# A nanobody against an SCP2 domain

The surface our nanobody covers is a mostly helical patch on an SCP2 domain-containing protein from Chloroflexota. Hydrophobic side chains, methionines among them, lie alongside charged and polar ones.

Target sequence: MSIPFATPEWVAAFKDAINASAAYREAAKTWEGDFWFIVEPEAGQPDRERKLMYLDLWHGECREAFLAQDESERNPEFRIWAPAKNWRRVINREIDPIKALMTNQLRLKGNFAKIMRSVRAAQELVLCAASVPTQFD

Starting nanobody: QVQLQESGGGLVQAGGSLRLSCAASGSRVSDNLMGWYRQAPGKQREFVAISWETKISYAGSVKGRFTISRDNAKNTVYLQMNSLEPEDTAVYYCNVLGMFEQYWGQGTQVTVSA

The two are predicted to dock like this:
Amino acid sequence: MSIPFATPEWVAAFKDAINASAAYREAAKTWEGDFWFIVEPEAGQPDRERKLMYLDLWHGECREAFLAQDESERNPEFRIWAPAKNWRRVINREIDPIKALMTNQLRLKGNFAKIMRSVRAAQELVLCAASVPTQFD
Amino acid sequence: QVQLQESGGGLVQAGGSLRLSCAASGSRVSDNLMGWYRQAPGKQREFVAISWETKISYAGSVKGRFTISRDNAKNTVYLQMNSLEPEDTAVYYCNVLGMFEQYWGQGTQVTVSA
Repeated sequence: MSIPFATPEWVAAFKDAINASAAYREAAKTWEGDFWFIVEPEAGQPDRERKLMYLDLWHGECREAFLAQDESERNPEFRIWAPAKNWRRVINREIDPIKALMTNQLRLKGNFAKIMRSVRAAQELVLCAASVPTQFD
Repeated sequence: QVQLQESGGGLVQAGGSLRLSCAASGSRVSDNLMGWYRQAPGKQREFVAISWETKISYAGSVKGRFTISRDNAKNTVYLQMNSLEPEDTAVYYCNVLGMFEQYWGQGTQVTVSA
């Protein structure tokens, strides 16, 4: 059964996939940092609400994950944002997450060099997202 | 099969310069994310520089001193290191970032004396 992307159910399934992944746990065992993963409305659809997914990633685990109503709910170290179509390309493994960051298909606020110390963790995180049966619009 | 061979390391006095080279085979440098990492004794491997076409990013500790570049005809990536400090002492590794994989060279030692 597919889960609509960037819904509370999807974020919960993503958290479960992260916490069940031995590969992510190993790759991210020293990682300390939390994220906004933000889905922006598509061009031509400015009335659609953006989606704010919060993830607290710590030592190979996801300690907290939820779909927030506004950015005041948390102040994470990193913000990554993009339209849904770009997130779909990354999650469907059509583009590597690091290449997506380098080409601004995923935009980043935060220390890029810190992410680059954990390239395997970023790749394994995307594979966790890819393991969630996902319905894209 | 992607293979990477670093060269150009050595002993240099603080304030000096070195240019590292990374010869690639089995893949074209023009088609890949190419990077440099380094690892000092007893420390984790850390990011130095990455390049994709004209887009480049550096670690803060080397920005303004190090320059990544590539020569597509020679299928080679370079790291020009200027104003070297003892803290730059490490084994330097060339890296190709593939689709959900990474390829590494064997490394070249850089030692910066006070």

Every structure and outcome we discuss is computed, and none is measured in a laboratory. Numbering runs sequentially along each chain, without an antibody scheme. Residues are the binder's unless assigned to the target, and each mutant is built from and compared with the reference, the best design so far.

## CDR2 and CDR3

Q: Relative to the starting design, would D31N+W52F+S57K be expected to raise or lower binding?

A: Raise it, most likely, and this mutant becomes the reference. In CDR2, Phe52 keeps tryptophan's contacts with target Lys99 and Thr103. Lys57 touches target Phe112, as serine does, and also reaches target Met102, so its longer chain may help. Position 31 makes no lasting contact either way.

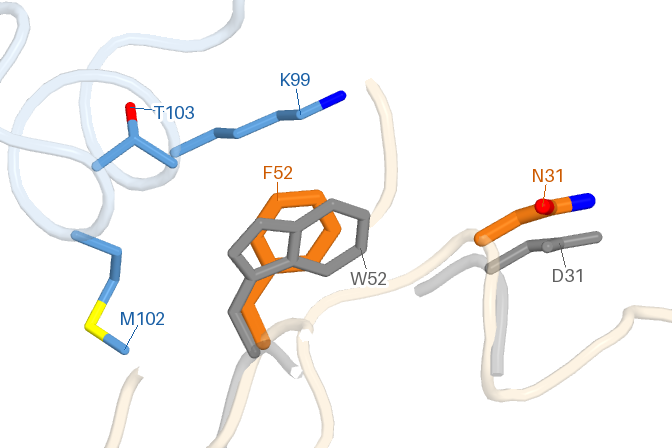
W52F and D31N near target Lys99, Met102 and Thr103, with old side chains gray, new ones orange and target residues blue. In every panel, a dashed line is a polar contact in that particular model; the text follows the consensus of the predictions, so the two can differ.

Q: Is R28T+M99G predicted to be a poorer binder than the reference?

A: No, about equivalent, so the reference stays. Position 28 remains unengaged. Glycine gives up Met99's packing against target Ile95 and Asp96, while Phe100 gains target Ile95 but loses target Pro97, Gln123 and its backbone hydrogen bond to target Asp96. The methionine seems dispensable.

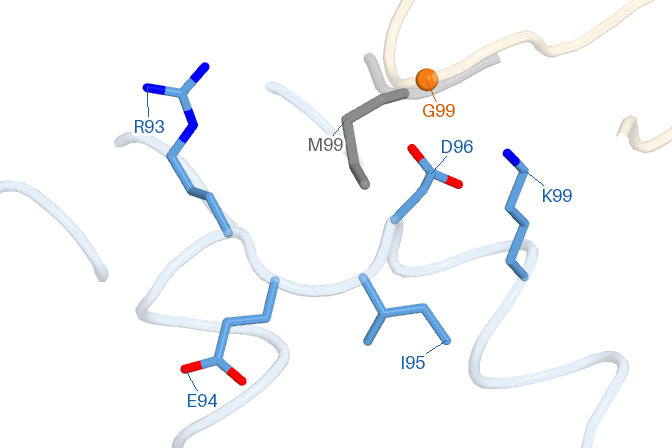
M99G beside target Ile95, Asp96 and Lys99.

Q: Tighter or looser binding after K55L+F100Y?

A: Tighter, by prediction, and both mutations carry forward. Leu55 adds target Thr103 to lysine's contact with target Met102. Tyr100 keeps the backbone hydrogen bond and still lies against target Arg93, Pro97, Gln123 and Leu127. Leucine may suit the nonpolar methionine, and tyrosine its partly polar surroundings, but we cannot divide the credit.

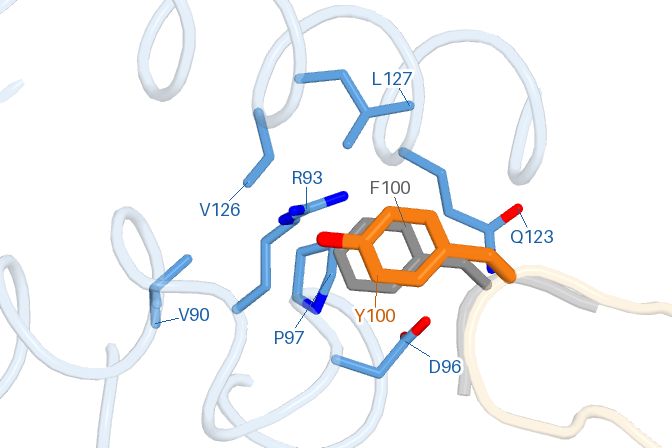
F100Y among target Arg93, Pro97, Gln123 and Leu127.

Q: Would L55M+M99Q+Y100D be expected to raise or lower binding?

A: Lower it, by a lot. Met55 keeps leucine's contacts, but Gln99 only grazes the target. Asp100 trades the ring's packing for a salt bridge with target Arg93 and a backbone hydrogen bond to target Arg120, apparently a poor exchange.

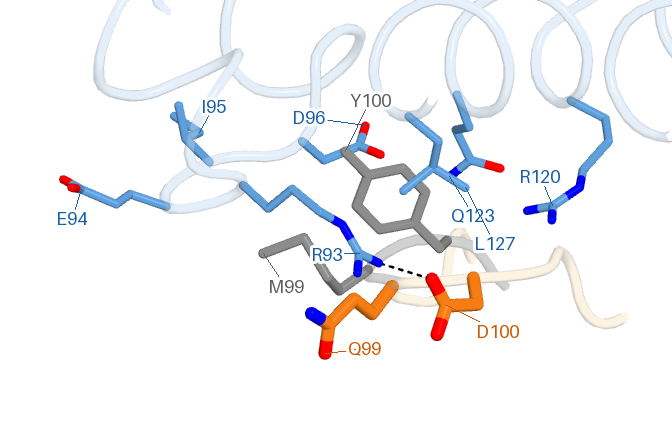
Y100D and M99Q near target Arg93, Asp96 and Arg120.

Q: Is A59T+Y100I a poorer binder than the reference?

A: Yes, far poorer in the prediction. Thr59, like alanine, only brushes target Ala113. Ile100 loses tyrosine's packing, and its backbone bonds to target Arg120 instead of Asp96. Hydrophobicity alone seems insufficient here without a flat ring.

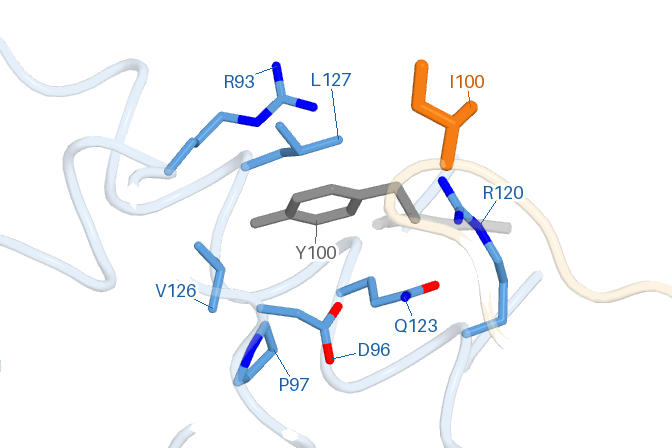
Y100I near target Pro97, Arg120 and Gln123.

## Around target Ile98, Lys99 and Met102

Q: Tighter or looser binding after I50L+S51G+L97A?

A: Looser, as modelled. Leu50 keeps isoleucine's contacts and adds target Met116, while position 51 remains marginal. Ala97 no longer reaches target Ile98 and Val119, and uncovering these hydrophobic side chains is the likeliest cost.

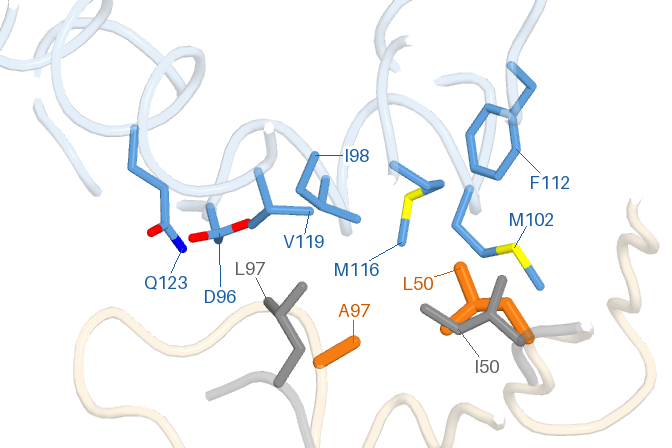
I50L and L97A with target Ile98, Met102, Met116 and Val119.

Q: Should we expect F52W+L97F+Y100E to raise or lower binding?

A: Lower it, sharply. Trp52 loses target Thr103, and Phe97 exchanges target Ile98 for Met116. Glu100 forms a salt bridge with target Arg93 but gives up tyrosine's packing, again suggesting that a charge pair cannot replace the ring.

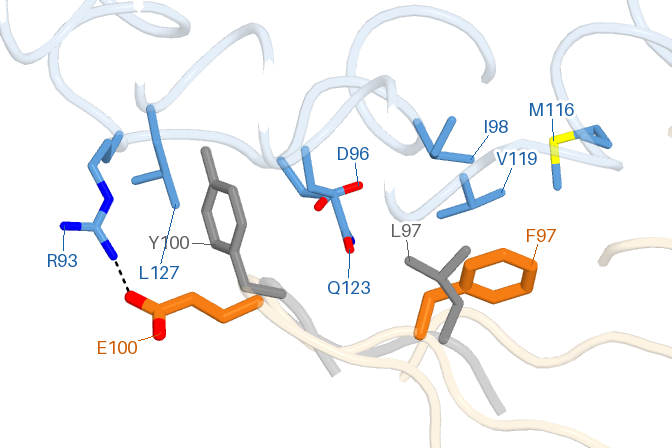
Y100E and L97F with target Arg93, Met116 and Val119.

Q: Is F52W+A59G+L97Y predicted to bind more poorly than the reference?

A: Yes, more poorly. Tyr97 retains target Val119, but both it and Leu33 lose target Ile98. Trp52 loses target Lys99, and position 59 stays peripheral. A ring at 97 may fit less well than branched leucine.

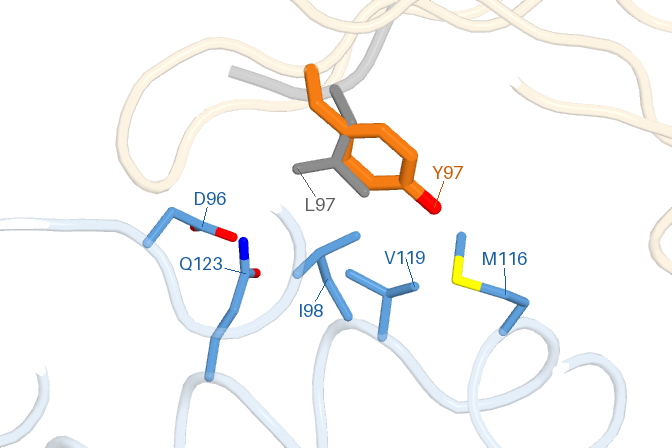
L97Y near target Ile98 and Val119.

Q: Tighter or looser binding after F52Q+I56L+M99F?

A: Neither, really, by prediction, so we keep the reference. Gln52 meets target Met102 instead of Lys99 and Thr103, and position 56 hardly engages. Phe99 adds target Arg93 to methionine's contacts. These mutations may each be tolerated, or their effects may cancel.

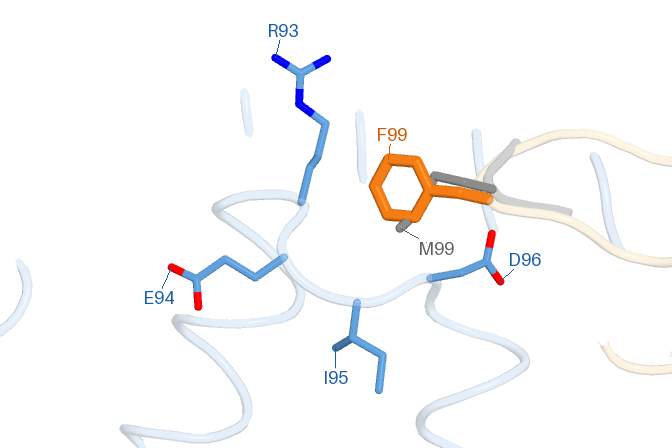
M99F beside target Arg93, Ile95 and Asp96.

Q: Would F52E+K57F+Q102W be expected to raise or lower binding?

A: Lower it, greatly. Glu52 replaces aromatic packing with a salt bridge to target Lys99, and Phe57 loses target Met102. Trp102 gains target Ile98 while Leu97 loses it. Stripping water from glutamate may be costly, but any of the three could be responsible.

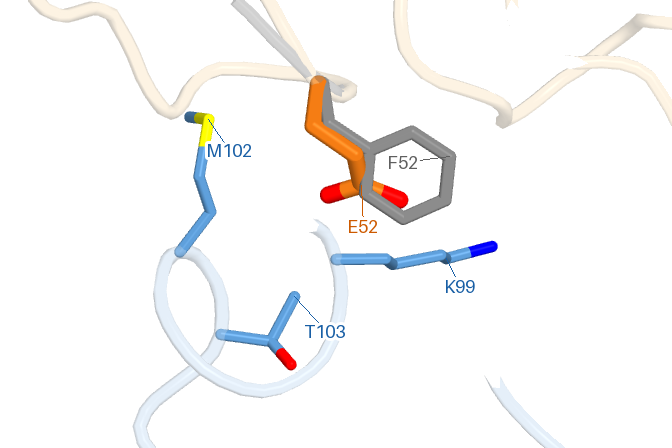
F52E near target Lys99, Met102 and Thr103.

Q: Is L33E+F52I a poorer binder than the reference?

A: Yes, it is computed to be poorer. Leu33, in CDR1, rests against target Ile98, Lys99 and Met102. Glutamate keeps only the lysine, adding a hydrogen bond to its backbone, and sits near target Asp96, where like charges probably repel. Ile52 swaps target Thr103 for Met102.

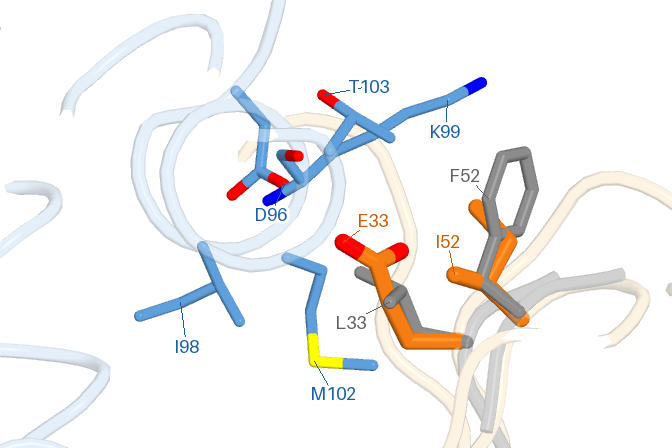
L33E and F52I with target Asp96, Ile98, Lys99 and Met102.

## CDR3 and its neighbors

Q: Tighter or looser binding after K57F+M99Y+Q102V?

A: Much looser, the prediction says. In the reference, Lys57 meets target Met102 and Phe112, Met99 meets target Ile95 and Asp96, and Gln102 meets target Val119. The mutant cannot be placed reliably on the target, so its contacts offer no explanation.

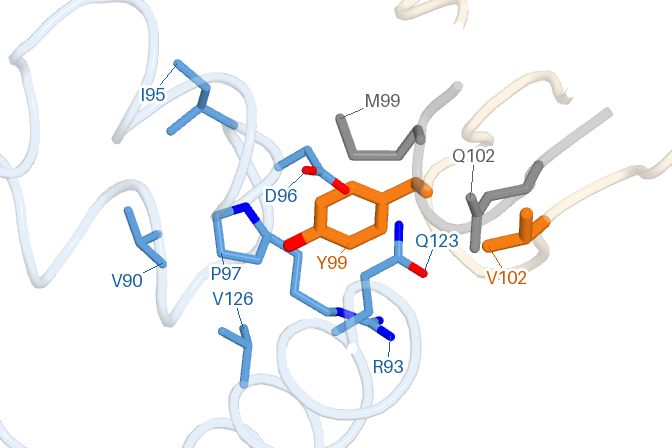
M99Y and Q102V with target Arg93, Ile95 and Asp96.

Q: Should L33H+G98V+Y100F raise or lower predicted binding?

A: Lower it, steeply. His33 loses target Ile98 and Met102, Val98 finds no stable partner, and Phe100 leaves target Gln123 and Leu127 for Ile95 and Asp96. Leu97 and Met99 also shed contacts. Since phenylalanine packs well at 100 in the starting design, the other mutations may be displacing the loop.

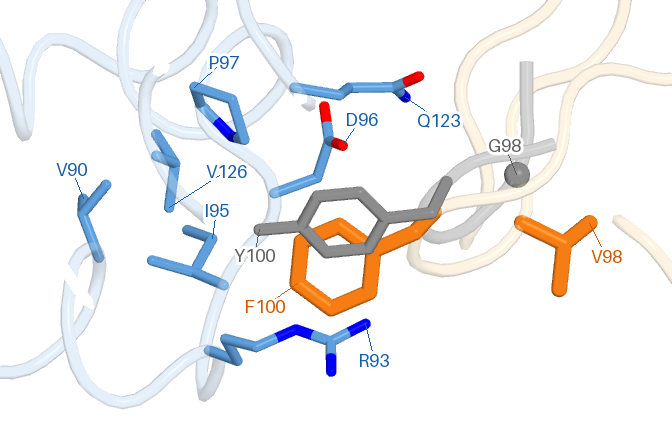
Y100F and G98V near target Ile95, Asp96 and Gln123.

Q: Is L33F+L55P+L97I expected to be a poorer binder?

A: Yes, far poorer. Phe33 and Ile97 both lose the leucines' contact with target Ile98. Pro55 loses target Thr103, and Phe52 comes away from target Lys99 and Thr103. All three replacements are nonpolar, so shape probably matters, and proline may distort CDR2.

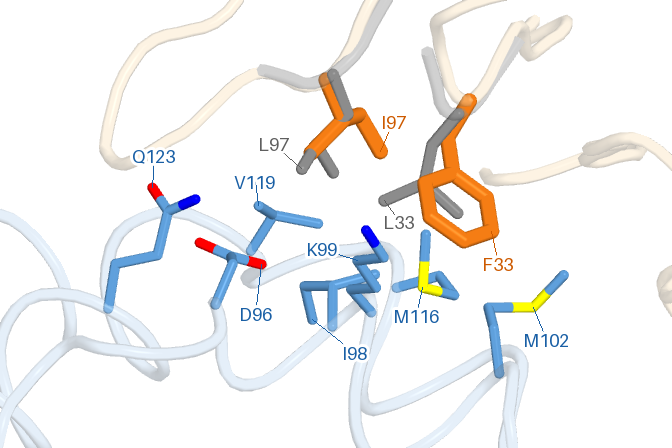
L97I and L33F around target Ile98, Met102 and Val119.

Q: Tighter or looser binding after L97R+G98A?

A: Far looser, as computed. Arg97 keeps leucine's partners and adds a salt bridge with target Asp96, Ala98 makes no lasting contact, and Tyr100 loses its backbone hydrogen bond. The contacts do not explain so large a drop, though partly burying a charge might.

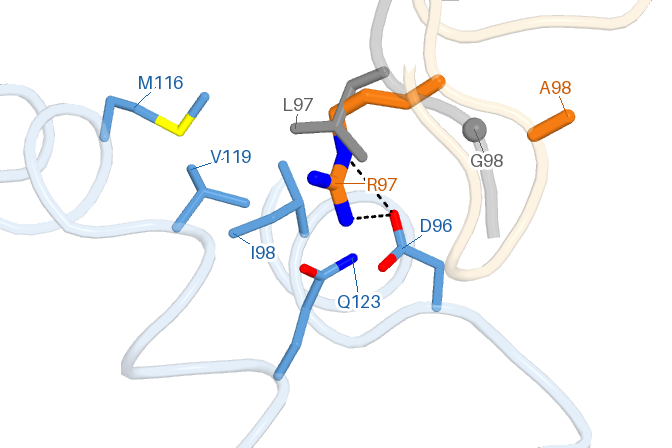
L97R and G98A near target Asp96, Ile98 and Val119.

Q: Would N32D+G98R+M99G be expected to raise or lower binding?

A: Raise it, most likely, and all three are kept. Neither Asp32 nor Arg98 holds a steady contact, and Gly99 gives up methionine's packing. Tyr100 now packs against target Asp96 instead of hydrogen bonding to it and loses target Arg93, while Leu33 loses target Met102. These contacts leave the gain unexplained.

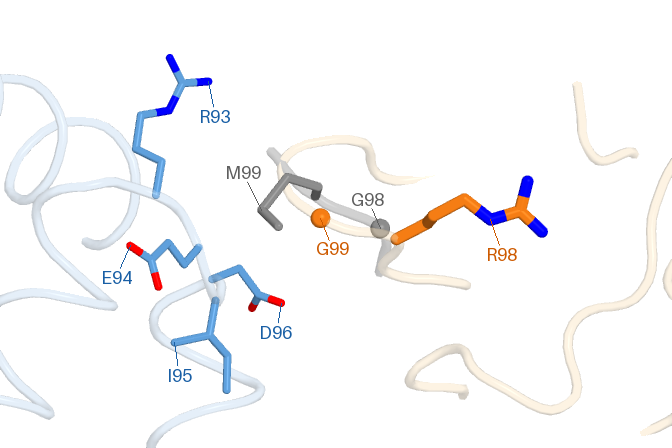
M99G and G98R beside target Arg93, Ile95 and Asp96.

## The whole interface

The best design carries D31N+N32D+W52F+K55L+S57K+G98R+M99G+F100Y. It is predicted to bind far better than the start, with a confidently modelled interface.

Final nanobody: QVQLQESGGGLVQAGGSLRLSCAASGSRVSNDLMGWYRQAPGKQREFVAISFETLIKYAGSVKGRFTISRDNAKNTVYLQMNSLEPEDTAVYYCNVLRGYEQYWGQGTQVTVSA

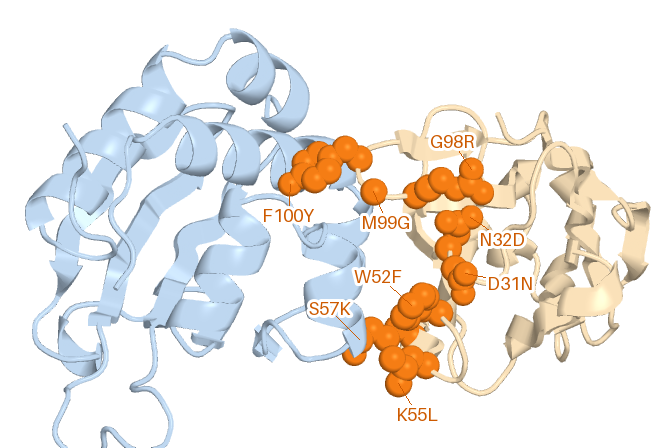
The final complex, with the target pale blue, the binder pale orange and side chains that differ from the start as orange spheres.

What does this target want? Because mutations arrive in groups, each preference is an inference. The predictions favor leucines at 33 and 97 against target Ile98, and an aromatic ring at 100 across target Pro97, Gln123 and Leu127. In CDR2 they favor nonpolar packing from Ile50, Phe52, Leu55 and the long chain of Lys57, over target Lys99, Met102, Thr103 and Phe112. Framework Tyr37 and Phe47, never varied, meet target Met116, while position 99 can be as small as glycine.

The predictions argue against replacing either leucine at 33 or 97, even with another hydrophobic residue, against putting an acid near target Asp96, and against trading packing at 52 or 100 for a salt bridge.